The target is a DUF3870 domain-containing protein.

Target sequence: MAFCIEFKLLEMNDNKAIYVYGDCSENFEGIFELELEKLFTGEIPSDTSMTQIVKVIRPCLSDGAYQHKANRAFSKIYKHYKETGTYLIEGGYYA

Starting antibody Fv, numbered sequentially along each chain: VH: EVQLVESGGGLIQPGGSLRLSCAASGLKKSPSAESWVRQAPGKGLEWVSVIGGKGRTNYADSVKGRFTISRDNSKNTLYLQMNSLRAEDTAVYYCAREHEDSASWGQGTLVTVSS VL: DIQMTQSPSSLSASVGDRVTITCQASQDINYNLNWYQQKPGKAPKLLIYDDSNLHTGVPSRFSGSGSGTDFTFTISSLQPEDIATYYCQQDLRIPETFGQGTRLEIK

Modelled complex:
């Protein structure tokens, strides 16, 4: 199944980052929040769910009641965070 | 292409200390995550420790408090200081470097902890 | 710690066969799963990262899929040089645990 998504860092408040995301178009309808420092350091409860790690405030249209595309964006952002200690400013994923 | 070479392995008694080095060669222009992974003889891979691009570190519980990962960027060298060594630390130790879509691994250095 | 369980532990197959190895995580790891190949006496080599992305230079006969707790690694047409032990690894949570490995042999 092909995915085409884009995401962009909207703002950062302390240890939290807010992203907008959506299908590969100019519509950034989705919003999710990440707090990666505690995940990276292991200072997060072992039973923390993905919906607590990738906190979807508003799903993009094609995600509907799910968060598949937000979760894909998270994987790319978290890989960048582990390597650099910073939140990826923008990116896309096409599978 | 980055090449990684581990050194510093050898035979050591329980309770002893040993420092592993991982020398990187090639152009390094960007931050990278660097890690140690070990493999006991005839066994599978076990993640040991990581140091991120900004120097944040993490450890497996089995080595926490005894091992310290560090890096000297001026020498392009990653280190693993191993203290209070135990028989179960016997393994080939690999260093690995992750950057974007690439991962490089060294060929490993053997650490044997035996009386 | 997240436990990673691979199936099967060992496998024999003929050249040209389709080979499937599975990896099950003890809890949801999203798409954060890598596949490594290790040949005897050599360091591990990354084949697939983040579930399904082929590492540079990896032949297209290798593929990965899955999400959550259940992941699959496939070799579409087994070649003689694919004899190795294969490992999955999750990298969502510390420690970044590996599966126990799957030894692949040619019949």
């Amino acid at each position: 199944m092909a995915f085409c998504i884009e995401f962009k860092l909207l703002e950062m408040n302390d240890n939290k980052a807010i992203y907008v995301y959506g299908d590969c178009s100019e519509n950034f309808e989705g919003i999710f929040e990440l707090e990666l420092e505690k995940l990276f350091t292991g200072e997060i409860p072992s039973d923390t769910s993905m919906t607590q790690i990738v906190k979807v405030i508003r799903p993009c249209l094609s995600d509907g009641a799910y968060q598949h595309k937000a979760n894909r964006a998270f994987s790319k952002i978290y890989k960048h965070y582990k390597e650099t200690g910073t939140y990826l400013i923008e990116g896309g994923y096409y599978a | 292409e980055v090449q990684l070479v581990e050194s510093g392995g050898g035979l050591i008694q329980p309770g002893g200390s040993l420092r592993l080095s991982c020398a990187a060669s090639g152009l390094k222009k960007s931050p990278s995550a660097e890690s140690w992974v070990r493999q006991a003889p005839g066994k599978g891979l076990e993640w040991v420790s990581v140091i991120g691009g900004k120097g944040r570190t993490n450890y497996a519980d089995s080595v926490k408090g005894r091992f310290t990962i560090s890096r000297d960027n001026s020498k392009n060298t990653l280190y693993l200081q191993m203290n209070s060594l135990r028989a179960e630390d016997t393994a080939v130790y690999y260093c690995a470097r992750e950057h974007e879509d690439s991962a490089s691994w060294g060929q490993g250095t053997l650490v044997t902890v035996s009386s | 710690d997240i436990q990673m369980t691979q199936s099967p532990s060992s496998l024999s197959a003929s050249v040209g066969d389709r080979v499937t190895i599975t990896c099950q995580a003890s809890q949801d790891i999203n798409y954060n799963l890598n596949w490594y190949q290790q040949k005897p006496g050599k360091a591990p080599k990354l084949l697939i990262y983040d579930d399904s992305n082929l590492h540079t230079g990896v032949p297209s006969r290798f593929s990965g899929s899955g999400s959550g707790t259940d992941f699959t690694f496939t070799i579409s047409s087994l070649q003689p040089e694919d004899i190795a032990t294969y490992y999955c690894q999750q990298d969502l949570r510390i420690p970044e645990t590996f599966g126990q490995g799957t030894r692949l042999e040619i019949k």

Every structure here is a prediction, and every binding outcome is inferred from those structures rather than measured.

## Trial 1: Heavy-chain R56H + light-chain Y31T

The starting design is the first reference. Its heavy-chain Arg56, in CDR-H2, forms a salt bridge with target Glu37 and rests against Phe40. Light-chain Tyr31, in CDR-L1, lies against target Asn71 and Arg72.

Predicted binding is about the same, so the reference stays. His56 contacts target Glu37, Phe40 and Thr41 without the salt bridge, while Thr31 hardly reaches Arg72. Light-chain Asp51 and Asp91 also lose their salt bridges, though new contacts elsewhere may compensate.

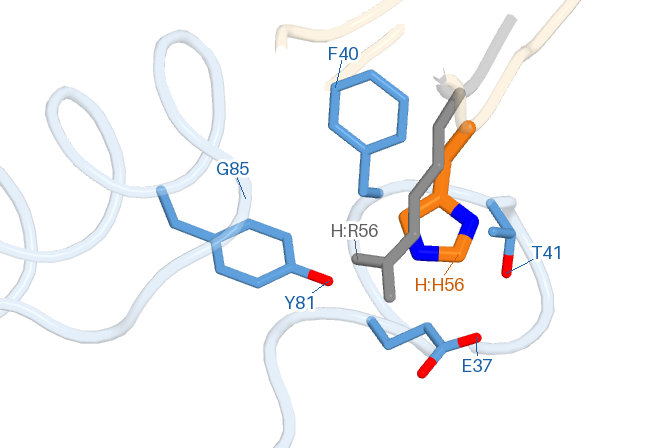
Heavy-chain R56H near target Glu37, Phe40 and Thr41, with the old side chain gray, the new one orange and target residues blue. Throughout, dashed lines are the polar contacts of just the one model drawn; the discussion ignores those that don't recur across predictions.

## Trial 2: Heavy-chain G53R + light-chain Y31R

Heavy-chain Gly53, in CDR-H2, shares a backbone hydrogen bond with target Glu83, and light-chain Tyr31 contacts target Asn71 and Arg72.

This pair makes a far poorer predicted binder. Arg53 bonds to the backbone of target Lys82, but Arg31 brings a positive charge beside target Arg72, which loses its salt bridge with light-chain Asp51. Repulsion is a plausible cause, although neither mutation is tested alone.

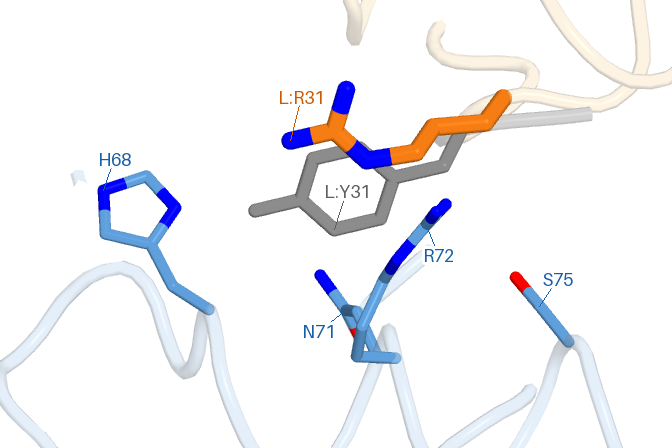
Light-chain Y31R near target Asn71 and Arg72.

## Trial 3: Light-chain S52G

Ser52, in CDR-L2, only grazes target Arg72 and Tyr93. Removing its side chain leaves predicted binding essentially unchanged, and the mutation is not kept. Gly52 makes no consistent contact, which suggests that this peripheral position contributes little.

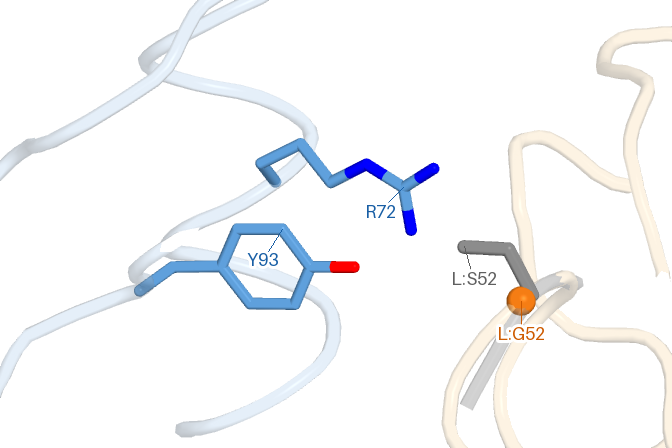
Light-chain S52G near target Arg72 and Tyr93.

## Trial 4: Heavy-chain P31G + light-chain R93F

Heavy-chain Pro31, in CDR-H1, scarcely meets target Glu83. Light-chain Arg93, in CDR-L3, hydrogen-bonds to the backbone of target Pro45 and leans on Ser46.

The variant is a better predicted binder and becomes the reference. Phe93 settles against target Leu39, Pro45, Ser46 and Ile53, whereas Gly31 remains at the margin. Covering this largely nonpolar patch with a hydrophobic ring is the likelier source of the gain, but the two mutations are not separated.

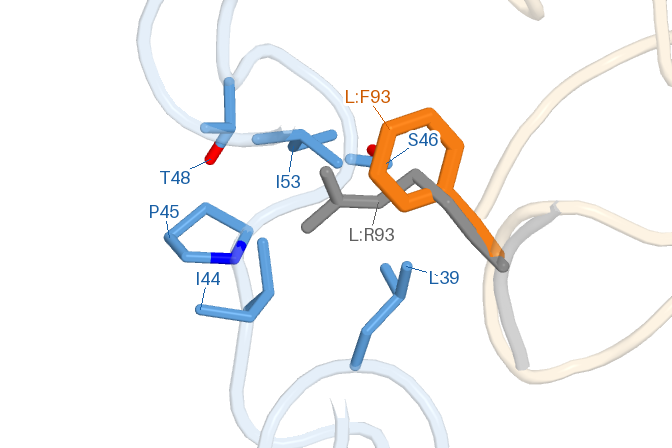
Light-chain R93F near target Leu39, Pro45, Ser46 and Ile53.

## Trial 5: Heavy-chain G31R

The newly introduced Gly31 has only faint contact with target Glu83 and Thr84. Arginine gives neither a better nor a poorer predicted binder, so glycine stays. Arg31 brushes the same residues and forms no salt bridge. Merely placing an opposite charge near Glu83 seems insufficient.

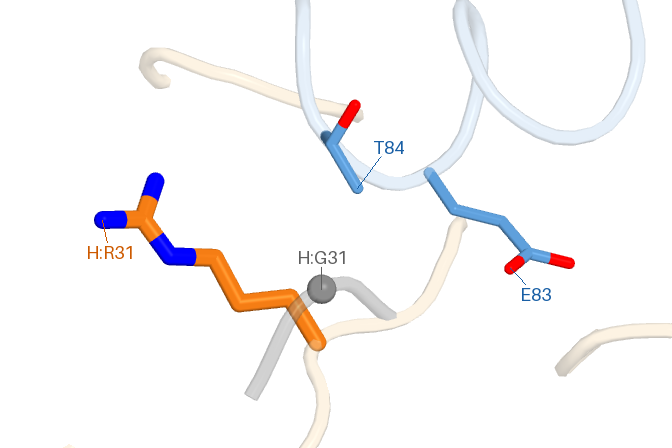
Heavy-chain G31R near target Glu83 and Thr84.

## Trial 6: Light-chain N32E

Asn32, in CDR-L1, hydrogen-bonds to target Ser75. Glutamate yields a better predicted binder, and N32E joins heavy-chain P31G and light-chain R93F in the reference.

Glu32 retains the hydrogen bond and also fits against target Phe74 and Ser75. Its extra methylene group probably adds packing while leaving a polar tip for the serine hydroxyl.

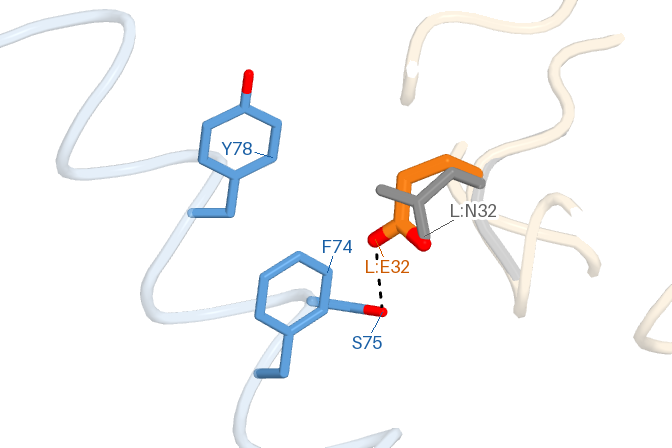
Light-chain N32E near target Phe74, Ser75 and Tyr78.

## Trial 7: Heavy-chain S32A

Ser32, in CDR-H1, makes a backbone-to-backbone hydrogen bond with target Glu83. The alanine variant is a comparable predicted binder and is not adopted. Ala32 makes the same bond, so the serine hydroxyl appears dispensable.

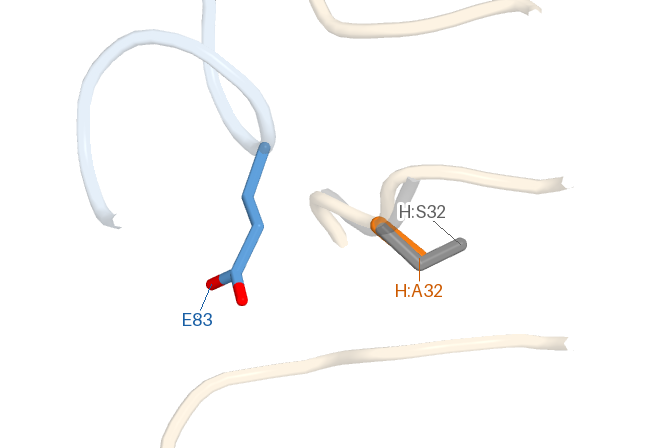
Heavy-chain S32A near target Glu83.

## Trial 8: Light-chain D51Q

Asp51, in CDR-L2, forms a salt bridge with target Arg72. With glutamine here, the design is a poorer predicted binder.

Neutral Gln51 finds no stable partner, and two heavy-chain hydrogen bonds to the target also disappear. Losing the charge probably matters, although the bridge alone may not explain the result, since trial 1 loses it at no net cost.

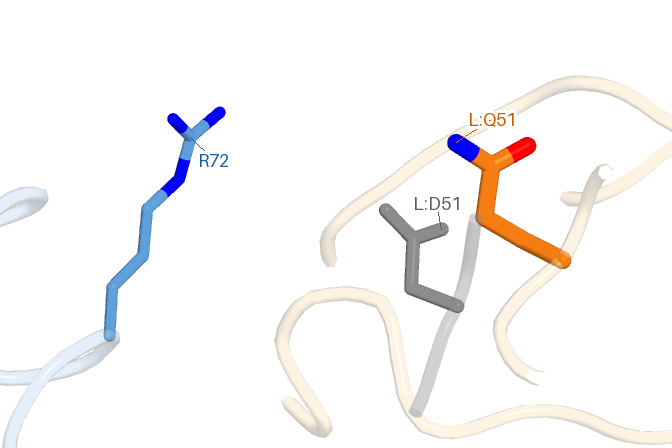
Light-chain D51Q near target Arg72.

## Trial 9: Light-chain N30L

Asn30, in CDR-L1, sits against target Met50 and Asn71. It hydrogen-bonds to target Ser75 and to both the backbone and side chain of Asn71.

A poorer predicted binder results. Leu30 preserves the packing but cannot make those hydrogen bonds, and a new salt bridge between light-chain Glu32 and target Lys79 does not make up the difference. Because leucine is similar in size, the comparison points to the value of the amide.

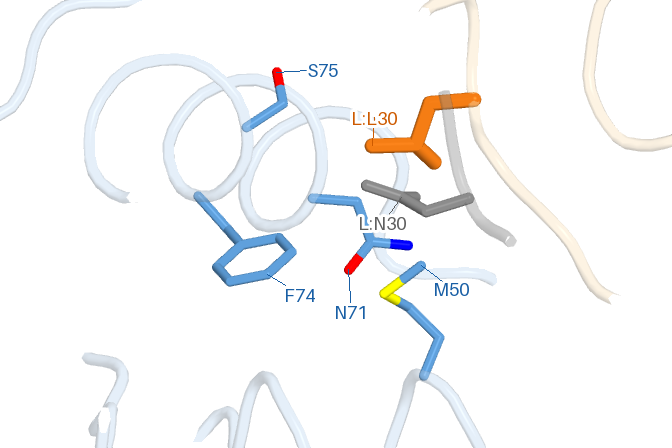
Light-chain N30L near target Met50, Asn71 and Ser75.

## Trial 10: Heavy-chain K54Y + light-chain F93E

Heavy-chain Lys54, in CDR-H2, rests on target Gly85. In the reference, light-chain Phe93 covers target Leu39, Ile44, Ser46 and Ile53.

The combination is a far poorer predicted binder. It cannot be placed reliably on the target, so its contacts are unknown. Burying a carboxylate in the nonpolar patch would be costly, but Tyr54 may also contribute.

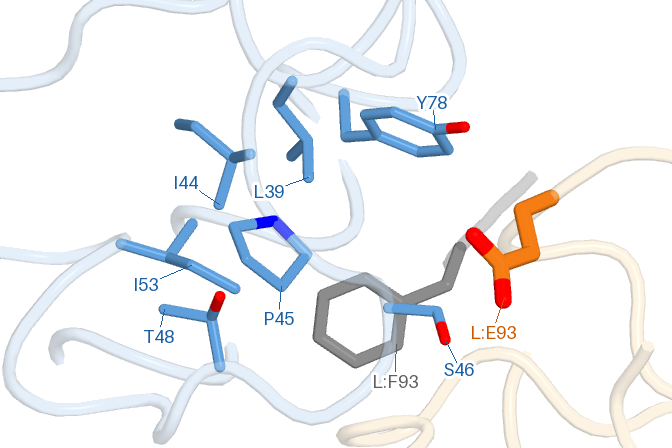
Light-chain F93E with target Leu39, Ile44, Ser46 and Ile53.

## Trial 11: Heavy-chain G53T + light-chain E32L

Heavy-chain Gly53 now shares its backbone hydrogen bond with target Lys82. Light-chain Glu32 contacts target Phe74 and bonds to Ser75.

Together the mutations produce a much poorer predicted binder. Thr53 touches target Gly85 and Leu32 lies against Phe74, Ser75 and Tyr78, but both hydrogen bonds are gone. Heavy-chain Lys54 and Arg56 also lose packing contacts. A disturbed CDR-H2, the missing polar tip at light-chain position 32, or both could be responsible.

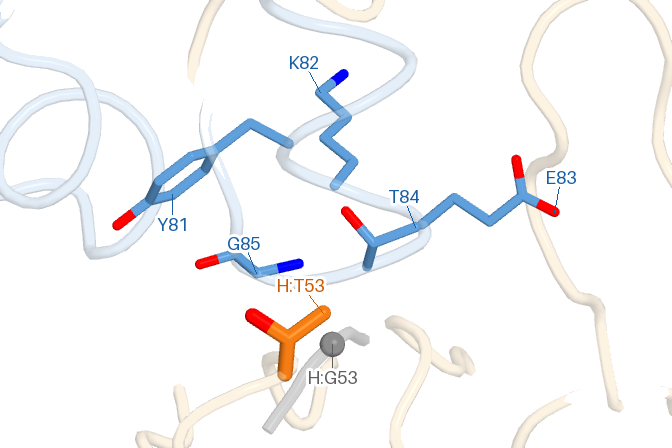
Heavy-chain G53T near target Lys82, Glu83 and Gly85.

## Trial 12: Light-chain N30Y

This mutation again replaces Asn30, the hydrogen-bonding partner of target Asn71 and Ser75. Tyrosine makes the design a far poorer predicted binder.

Tyr30 lies against target Asn71, Arg72 and Ser75 without those bonds, and the antibody shifts on the target. Leucine also loses the bonds but costs less, suggesting that the ring's bulk adds a second penalty.

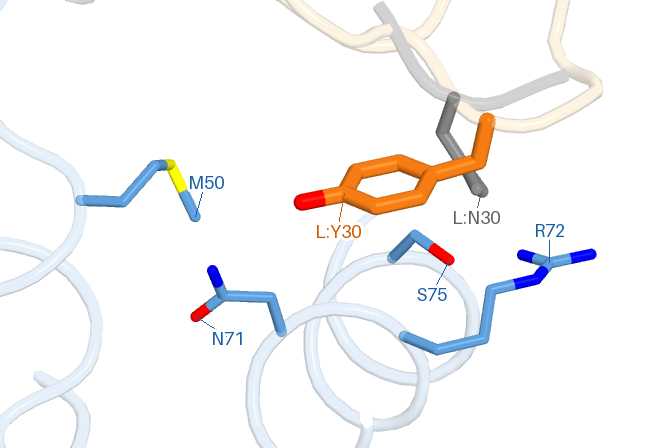
Light-chain N30Y near target Asn71, Arg72 and Ser75, with the old binder superimposed on the new pose.

## Trial 13: Light-chain F93N

Phe93, which contacts target Leu39, Ile44, Ser46 and Ile53, is now changed on its own. The outcome is a much poorer predicted binder.

Asn93 only skims target Leu39 and Ser46, and neighboring light-chain Leu92 trades its packing against target Tyr78 for a backbone hydrogen bond. A polar amide appears poorly suited to this hydrophobic surface.

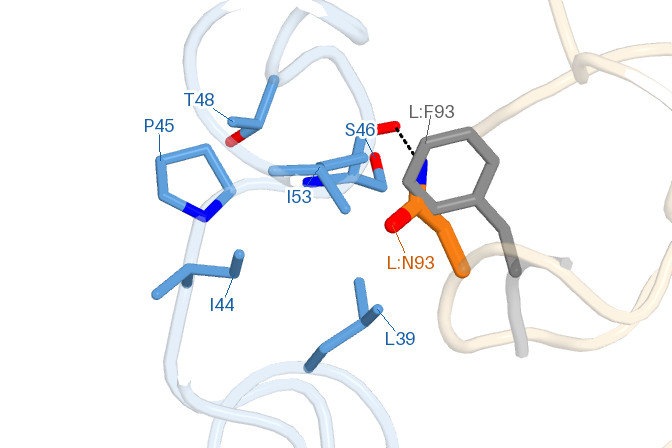
Light-chain F93N near target Leu39, Ile44, Ser46 and Ile53.

## Trial 14: Light-chain F93A

Alanine trims Phe93 to a methyl group, taking the ring off the same target patch. Predicted binding holds about level, and the reference keeps phenylalanine.

Ala93 still contacts target Leu39 and Ile44, and light-chain Ile2 now reaches Ile44 too. Set beside the asparagine result, this suggests that nonpolar character matters more here than size.

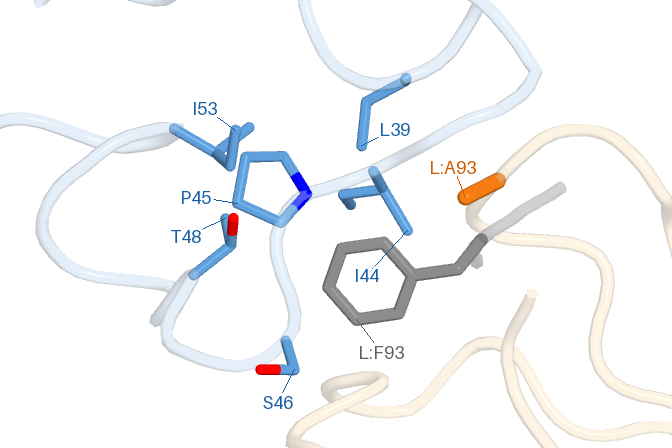
Light-chain F93A near target Leu39, Ile44, Ser46 and Ile53.

## Trial 15: Heavy-chain A33G

Ala33, in CDR-H1, makes only glancing contact with target Lys82 and Glu83. The glycine variant is a poorer predicted binder.

Gly33 has no persistent contact, and heavy-chain Ser32, Gly53 and Lys54 lose interactions with target Glu83, Lys82 and Gly85, respectively. Alanine's own contacts do not explain the loss, but it may help hold the surrounding loops in shape.

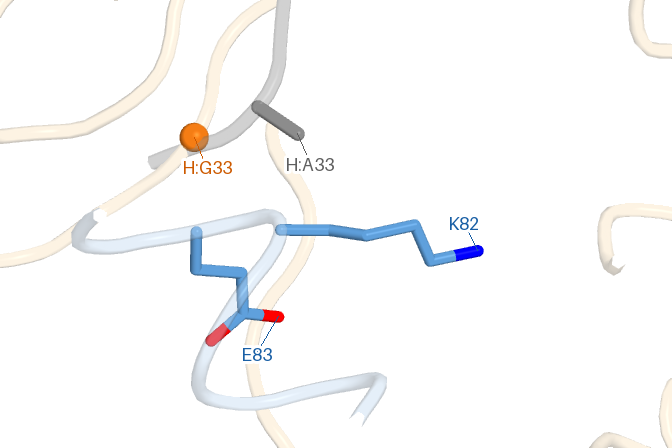
Heavy-chain A33G near target Lys82 and Glu83.

## Trial 16: Light-chain Y49R + L92P

Framework residue Tyr49 hardly reaches target Lys79, while Leu92, in CDR-L3, nestles among target Leu39, Phe74 and Tyr78.

Changing both gives a poorer predicted binder. Arg49 remains marginal, Pro92 only grazes target Leu39 and Tyr78, and light-chain Asn30 loses its bond to target Ser75. Lost hydrophobic packing is the likely cause, though a positive charge near Lys79 could also play a part.

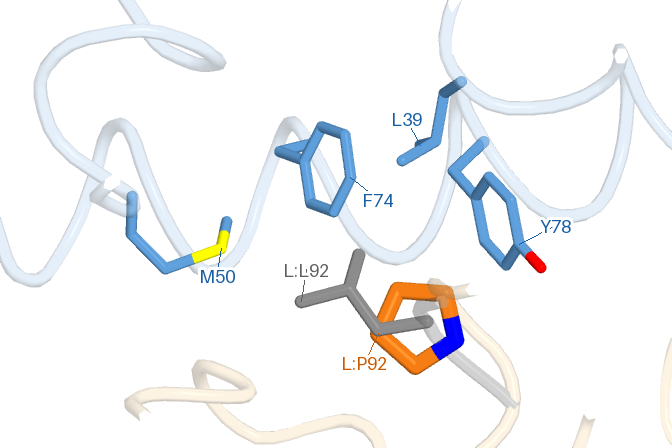
Light-chain L92P near target Leu39, Phe74 and Tyr78.

## The resulting design

The best design is the reference established in trial 6, carrying heavy-chain P31G and light-chain N32E + R93F. It is a far better predicted binder than the start, and its interface is modelled with confidence.

Final sequence: VH: EVQLVESGGGLIQPGGSLRLSCAASGLKKSGSAESWVRQAPGKGLEWVSVIGGKGRTNYADSVKGRFTISRDNSKNTLYLQMNSLRAEDTAVYYCAREHEDSASWGQGTLVTVSS VL: DIQMTQSPSSLSASVGDRVTITCQASQDINYELNWYQQKPGKAPKLLIYDDSNLHTGVPSRFSGSGSGTDFTFTISSLQPEDIATYYCQQDLFIPETFGQGTRLEIK

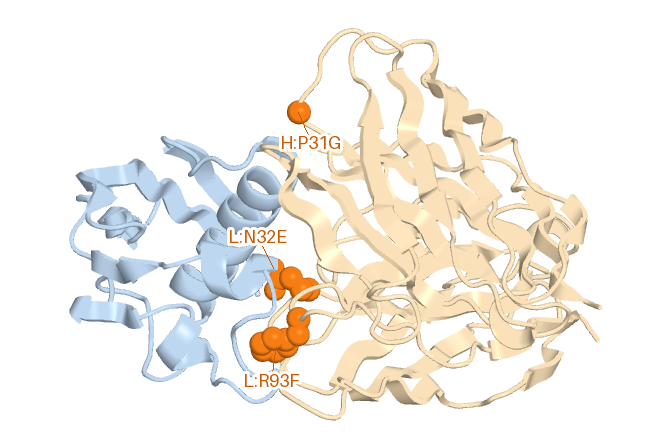
The final complex, with the target pale blue, the binder pale orange and the side chains that differ from the start as orange spheres.

## What the predictions favor

The clearest preferences lie in the light chain. Position 93 favors a nonpolar side chain against target Leu39 and Ile44, with phenylalanine and alanine faring similarly. Leu92 extends this hydrophobic contact to target Phe74 and Tyr78. Facing the target's helix, the predictions favor a compact amide at position 30 for Asn71 and Ser75, glutamate at 32 for Phe74 and Ser75, and aspartate at 51 opposite Arg72.

The heavy chain holds target Lys79, Lys82 and Glu83 largely through its backbone. Ala33 and possibly Gly53 are worth preserving, whereas heavy-chain positions 31 and 32 tolerate the substitutions tried.

The predictions argue against polar replacements at light-chain 93, nonpolar or bulky ones at light-chain 30, removing the charge at light-chain 51, and glycine at heavy-chain 33. On the weaker evidence of paired mutations, they also discourage larger residues at heavy-chain 53 and, in the light chain, arginine at 31, leucine at 32 and proline at 92.